User: What is the target, and where does the binder sit?

Advisor: It is holo-[acyl-carrier-protein] synthase from Pseudomonadota, the enzyme that attaches phosphopantetheine to acyl carrier protein. The site is mostly helical, mixing arginines with hydrophobic side chains beside a partly acidic strand.

User: These are the starting sequences.

Target: MIYAIGHDIVENRRIEHMLSRYGNRSLSRILTPLELELLEKRSDKIKFVAKRFAAKEAFAKACGTGLREPVLLSNISILNDELGKPFFKLAKILDEWLLTRGILRCHLSLSDERSLSSAIVIFES

Binder: DNSEYPLRVASRYIAAIFDEDDEKDQKYINKFREKIEAAIEELGEDFTEDTAIAIADAVFDEYQ

Here is the predicted structure of the unmutated complex.
């Protein structure tokens, strides 16, 4: 059964501004250490960051809390499987928190266009 | 309707720039929230994400 849905769209130029203005401060706040390792292998760094920021925002919308403890950027990683499909890897505290709310599965879909990155998150109970 | 949009945008930039667990950053987060609330009251529907970015930049300049 669908428990919740979150959707977010991010303008790529705003990520570019944020990284240009705030540098590693913003980069290391948006991305987990695991994601920073993945970033090193990407040719389009702005889209990589923008899609992940959109995904984490969509996640927070699906939670209904916004980005507040335990739903924090640092507790959410987006990794890829062998086929390149994105999926969430969550900190233990966040996994447990979702379980207490009856959320059993999290689904993620990412898309990007020339100027936009978007994410859809579906929670199942 | 649009009342949640400005607050959600503000939370986005707080999370991306400041650490809510850091005592020094908490001071600047409070300044940012105050300025966002004032901008919402002043601009209403004219509040945009660019408004929030400009406020974040100004607060960060004080942080430096």
């Amino acid at each position: 059964m669908i428990y919740a849905i979150g959707h977010d769209i991010v303008e790529n130029r705003r990520i570019e501004h944020m990284l240009s203005r705030y540098g590693n401060r913003s980069l290391s706040r948006i991305l987990t250490p695991l994601e920073l390792e993945l970033l090193e292998k990407r040719s389009d760094k702005i889209k990589f960051v923008a899609k992940r920021f959109a995904a984490k925002e969509a996640f927070a919308k699906a939670c209904g809390t916004g980005l507040r403890e335990p739903v924090l950027l640092s507790n959410i990683s987006i990794l890829n499987d062998e086929l390149g499909k994105p999926f969430f890897k969550l900190a233990k505290i966040l996994d447990e928190w979702l379980l207490t709310r009856g959320i059993l599965r999290c689904h993620l879909s990412l898309s990007d266009e020339r100027s936009l990155s978007s994410a859809i998150v579906i929670f199942e109970s | 309707d649009n009342s949640e949009y400005p607050l959600r945008v503000a939370s986005r930039y707080i999370a991306a720039i400041f650490d809510e667990d850091d005592e020094k950053d908490q001071k600047y987060i409070n300044k940012f929230r105050e300025k966002i609330e004032a901008a919402i009251e002043e601009l209403g529907e004219d509040f945009t994400e660019d408004t929030a970015i400009a406020i974040a930049d100004a607060v960060f300049d004080e942080y430096q």

How do they meet?

Advisor: Binder helix 1 lies against target M18, I30 and F53, while acidic residues on helices 2 and 3 pair with target arginines. All structures and binding effects here are computed, not measured. Each candidate is compared with the parent, the best design so far.

User: What does E to W at position 49 do?

Advisor: Predicted affinity is essentially unchanged, and the parent stays. On helix 3, tryptophan still touches target R14 but gives up glutamate's salt bridge, which therefore seems dispensable.

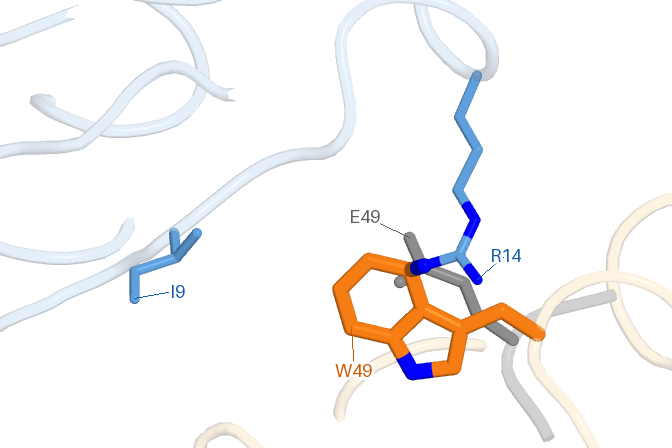
E to W at position 49 near target I9 and R14, with the old side chain gray, the new orange and target residues blue. Each close-up shows one of several predicted models, with close polar atoms joined by dashes; only those that persist from model to model count as bonds in the text.

User: And D to K at position 21?

Advisor: This is predicted to improve binding, and becomes the parent. Neither loop residue steadily contacts the target. Binder R8 leaves target K61, possibly easing repulsion, but the cause is uncertain.

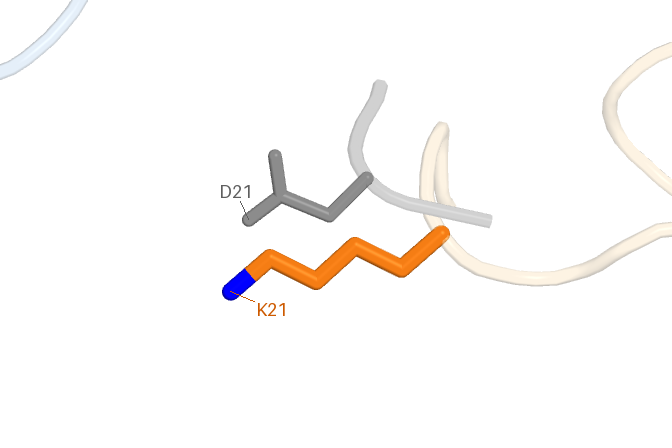
D to K at position 21, with no target residue close enough to draw.

User: What about S to K at position 3 with I to V at 53?

Advisor: The pair outperforms the parent in silico and is carried forward. Position 3 has no steady target contact, and valine, like isoleucine, rests against target R14 and H17. Binder A16 regains contact with target M18, though neither mutation can be credited alone.

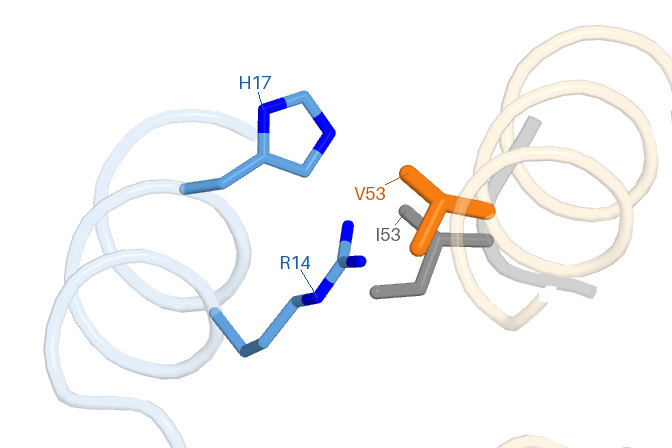
I to V at position 53, beside target R14 and H17.

User: D to W at position 50, with V to R at 53?

Advisor: Predicted affinity falls sharply, and no reliable binding arrangement emerges. Binder D50 pairs with target R13 and R14 in the parent. Removing that acid while adding arginine near R14 plausibly turns attraction into repulsion.

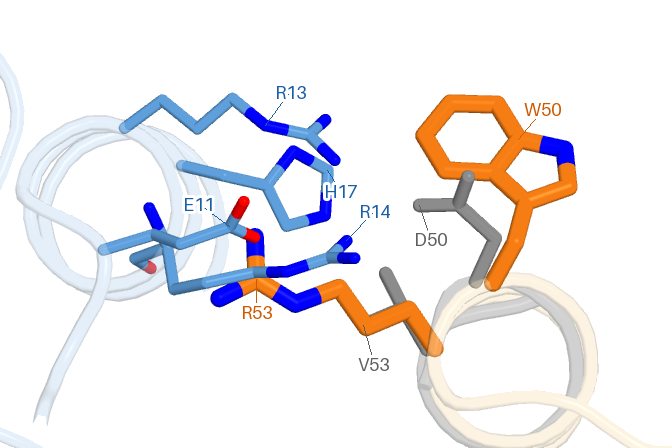
V to R at position 53 and D to W at 50, overlaid on the parent's pose near target E11, R13, R14 and H17.

User: How about F to M at position 18, D to N at 25 and D to E at 57?

Advisor: Together they are predicted to be very harmful, leaving the binder's placement uncertain. In the parent, F18's backbone hydrogen-bonds to target R29, D25 pairs with target R25, and D57 engages target H17, R21 and Y22. Neutralizing one acid or lengthening the other could disrupt this network.

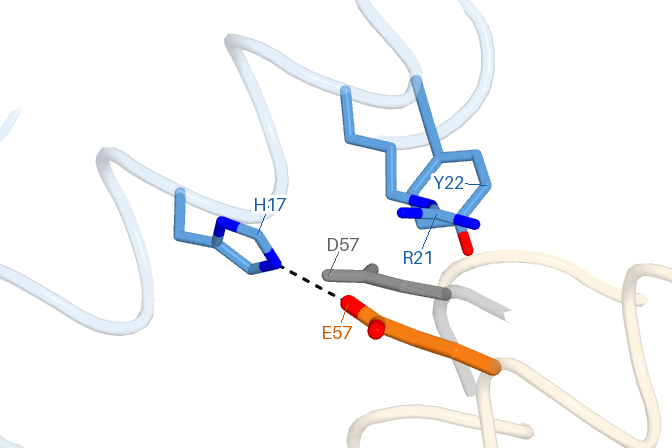
D to E at position 57, near target H17, R21 and Y22.

User: F to L at position 32?

Advisor: The predicted effect is negative. Neither side chain on helix 2 steadily touches the target, so contacts don't explain it. Phenylalanine may support the binder's own fold.

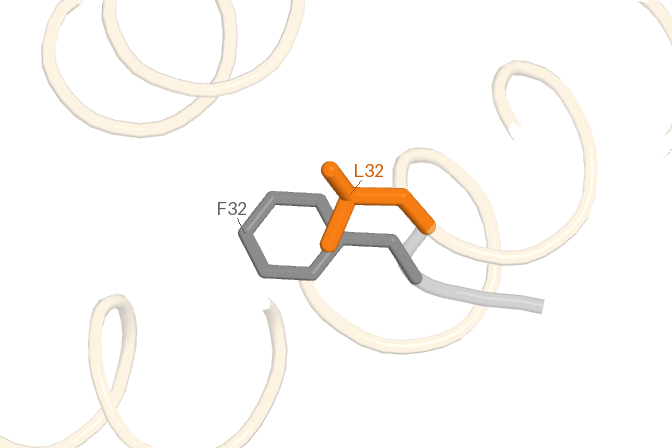
F to L at position 32, with no target residue within drawing range.

User: What happens with A to E at position 16, D to N at 19 and A to N at 56?

Advisor: They are predicted to impair binding severely, with no dependable pose. Binder A16 nestles against target M18 and I30, where a larger, charged group probably fits poorly. Binder D19 and A56 only graze target R29 and Y22, respectively, but their mutations may contribute.

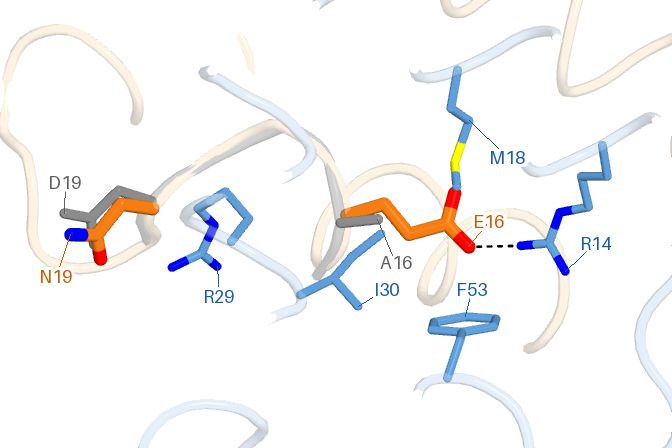
A to E at position 16 and D to N at 19, near target R14, M18, R29, I30 and F53.

User: And A to Q at position 16, I to W at 17 and D to W at 25?

Advisor: This candidate underperforms badly in silico and cannot be placed confidently. It enlarges both A16 and I17, which touches target Y22, and removes the acid paired with target R25. Crowding is plausible, though no mutation is isolated.

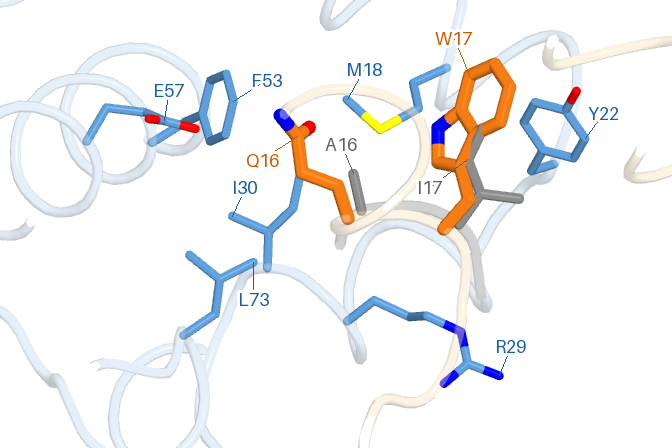
A to Q at position 16 and I to W at 17, among target M18, Y22, R29, I30, F53, E57 and L73.

User: F to E at position 60?

Advisor: Predicted affinity drops steeply. Phenylalanine on helix 3 lies against target Y22 and R25. Glutamate still touches Y22 and forms a salt bridge with R25, while binder Y63 loses its hold on that arginine. Charge pairing apparently cannot replace the ring's broad nonpolar surface.

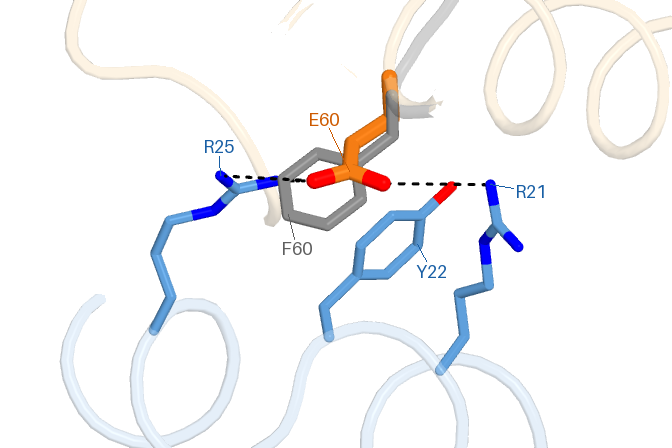
F to E at position 60, beside target R21, Y22 and R25.

User: S to Q at position 11, K to Y at 27 and Y to S at 63?

Advisor: The predicted effect is strongly positive, making this the parent. Positions 11 and 27 have no steady target contact before or after, and serine gives up Y63's hydrogen bond and packing with target R25. Meanwhile, binder Y5 gains hydrogen bonds to target E11 and R14, and binder E49 leaves R14. A shift in seating may explain the gain, but the mutation responsible is unknown.

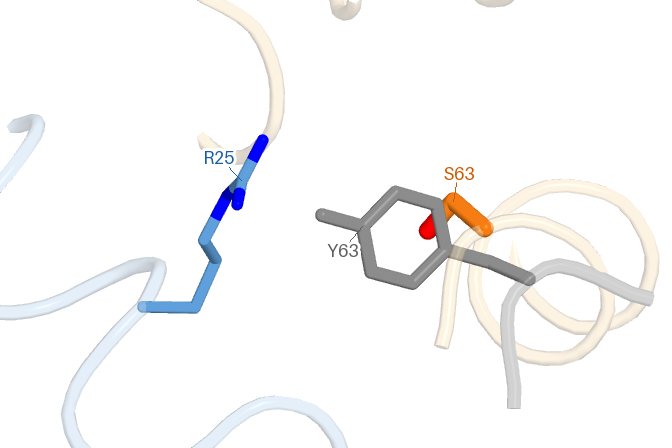
Y to S at position 63, near target R25.

User: R to V at position 12, with F to Y at 18?

Advisor: These are predicted to impair binding greatly. Binder R12 pairs with target D8, hydrogen-bonds to target I9's backbone and touches target V10, M18 and F53. Valine, short and uncharged, reaches only target F53 and E57. Position 18 keeps its backbone bond to target R29, so losing arginine is the likelier cause.

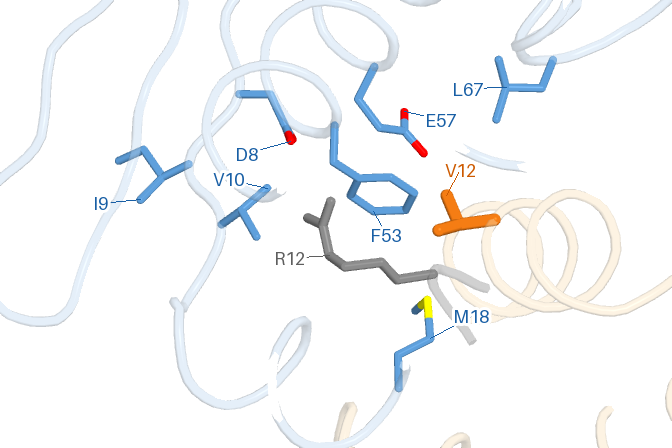
R to V at position 12, among target D8, I9, V10, M18, F53, E57 and L67.

User: K to D at position 21, with F to Y at 60?

Advisor: Predicted affinity falls a long way. In this parent, binder K21 forms a salt bridge with target E69, which aspartate cannot. Tyrosine keeps the contacts with target Y22 and R25, but binder Y5 loses its hydrogen bonds. Either mutation could contribute.

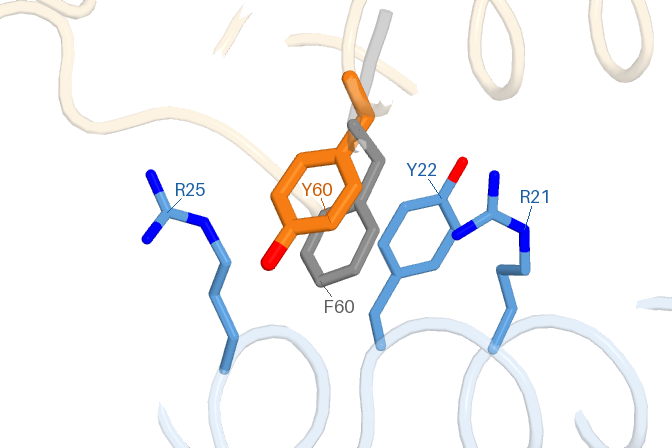
F to Y at position 60, beside target R21, Y22 and R25.

User: D to S at position 19 and E to K at 20?

Advisor: The pair is predicted to be very harmful. Binder D19 now forms a salt bridge with target R29, which serine merely brushes. Position 20 only skims target L67 either way. A less acidic loop probably suits the nearby arginine poorly.

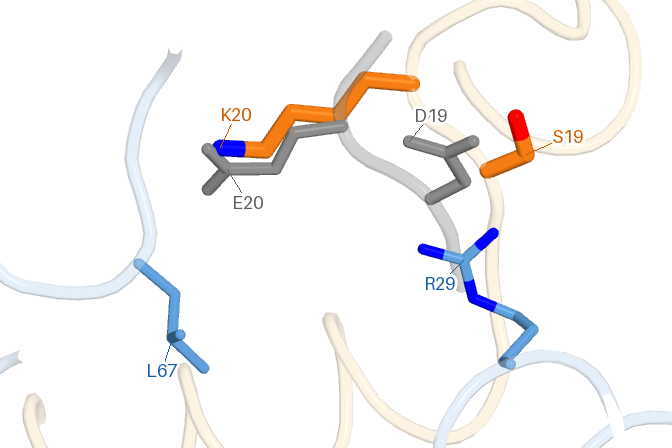
D to S at position 19 and E to K at 20, near target R29 and L67.

User: V to I at position 9?

Advisor: It underperforms in silico. Valine touches target R14, whereas isoleucine makes no steady contact, and binder Y5 lets go of target E11 and R14. The extra bulk may shift helix 1.

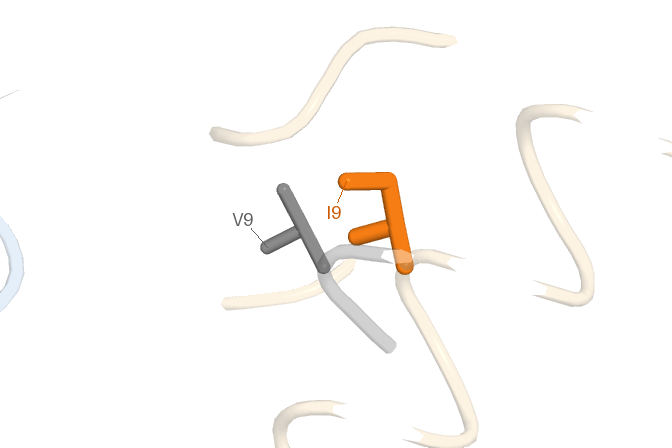
V to I at position 9, with the parent overlaid on the new pose and no target residue close enough to draw.

User: V to L at position 9, K to D at 21 and F to Y at 60?

Advisor: The predicted effect is strongly negative. Leucine also loses target R14, the salt bridge to target E69 disappears, and tyrosine stays against target Y22 and R25. The latter two mutations already fare badly together, so leucine's share is unclear.

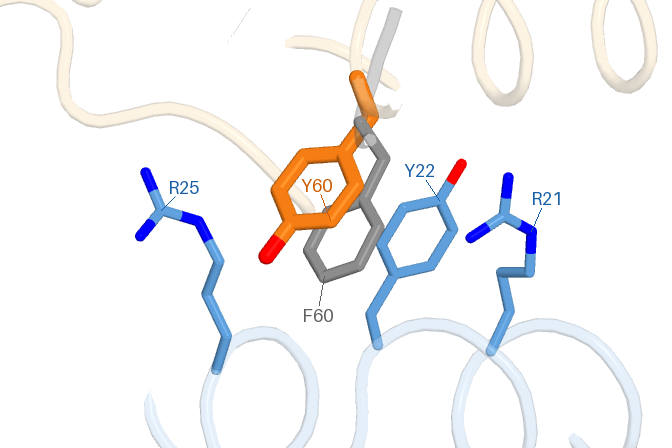
F to Y at position 60 in this candidate, near target R21, Y22 and R25.

User: Y to M at position 5, with D to G at 19?

Advisor: Predicted affinity falls markedly. Methionine lacks the hydroxyl and loses tyrosine's hold on target E11 and R14, while glycine gives up the salt bridge to target R29. Both losses may matter.

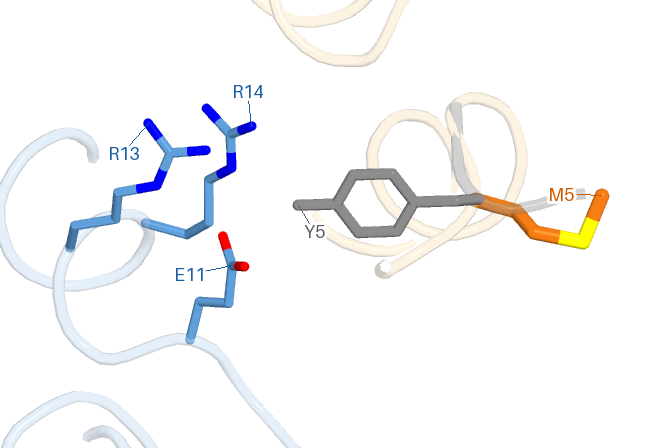
Y to M at position 5, near target E11, R13 and R14.

User: F to M at position 60?

Advisor: This is predicted to impair binding. Methionine still touches target Y22 and R25, but a flexible chain probably fits them less well than a flat ring.

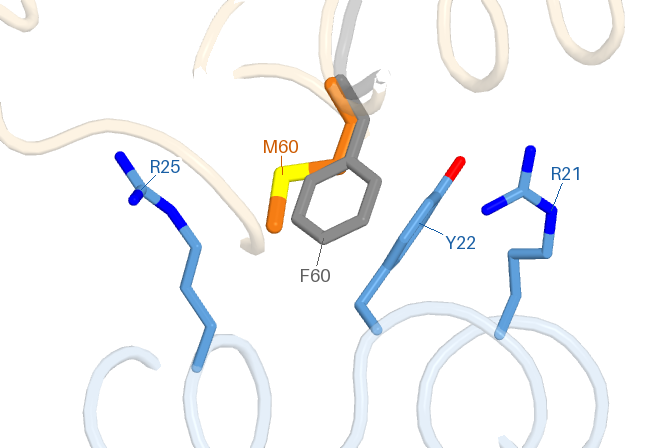
F to M at position 60, beside target R21, Y22 and R25.

User: Which design comes out best?

Advisor: The parent carrying K3, Q11, K21, Y27, V53 and S63, which far outperforms the start in silico and has a confidently modelled interface.

Its sequence: DNKEYPLRVAQRYIAAIFDEKDEKDQYYINKFREKIEAAIEELGEDFTEDTAVAIADAVFDESQ

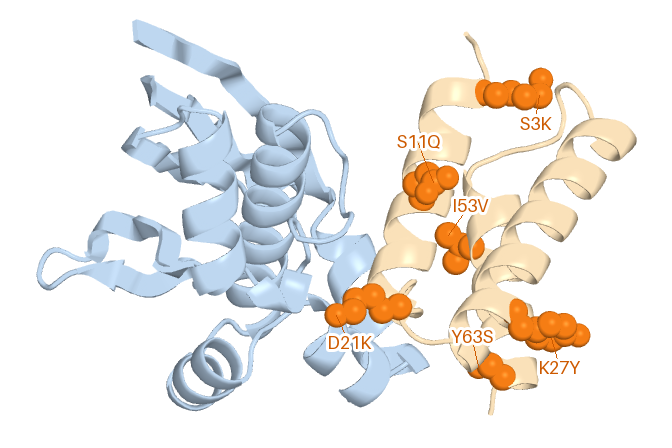
The whole final complex, with the target pale blue, the binder pale orange and side chains differing from the start as orange spheres.

User: So what does this target want from a binder?

Advisor: On binder helix 1, the predictions favor Y5 hydrogen-bonding to target E11 and R14, compact V9, and a long, positive R12 reaching target D8. Y13, small A16 and I17 cover the patch formed by target M18, Y22, I30 and F53.

Around that patch, they favor complementary charges: binder D19 for target R29, D25 for target R25, D57 and D61 for target R21, and K21 for target E69. Phenylalanine is the preferred residue tried at binder position 60, against target Y22 and R25.

They disfavor leucine at binder position 32, larger residues at 9 and an acid at 60, even one that makes a salt bridge. Enlarging A16, shortening R12 or removing acids that pair with target arginines also looks risky, though that evidence comes from combined mutations, and binder E49 is replaceable.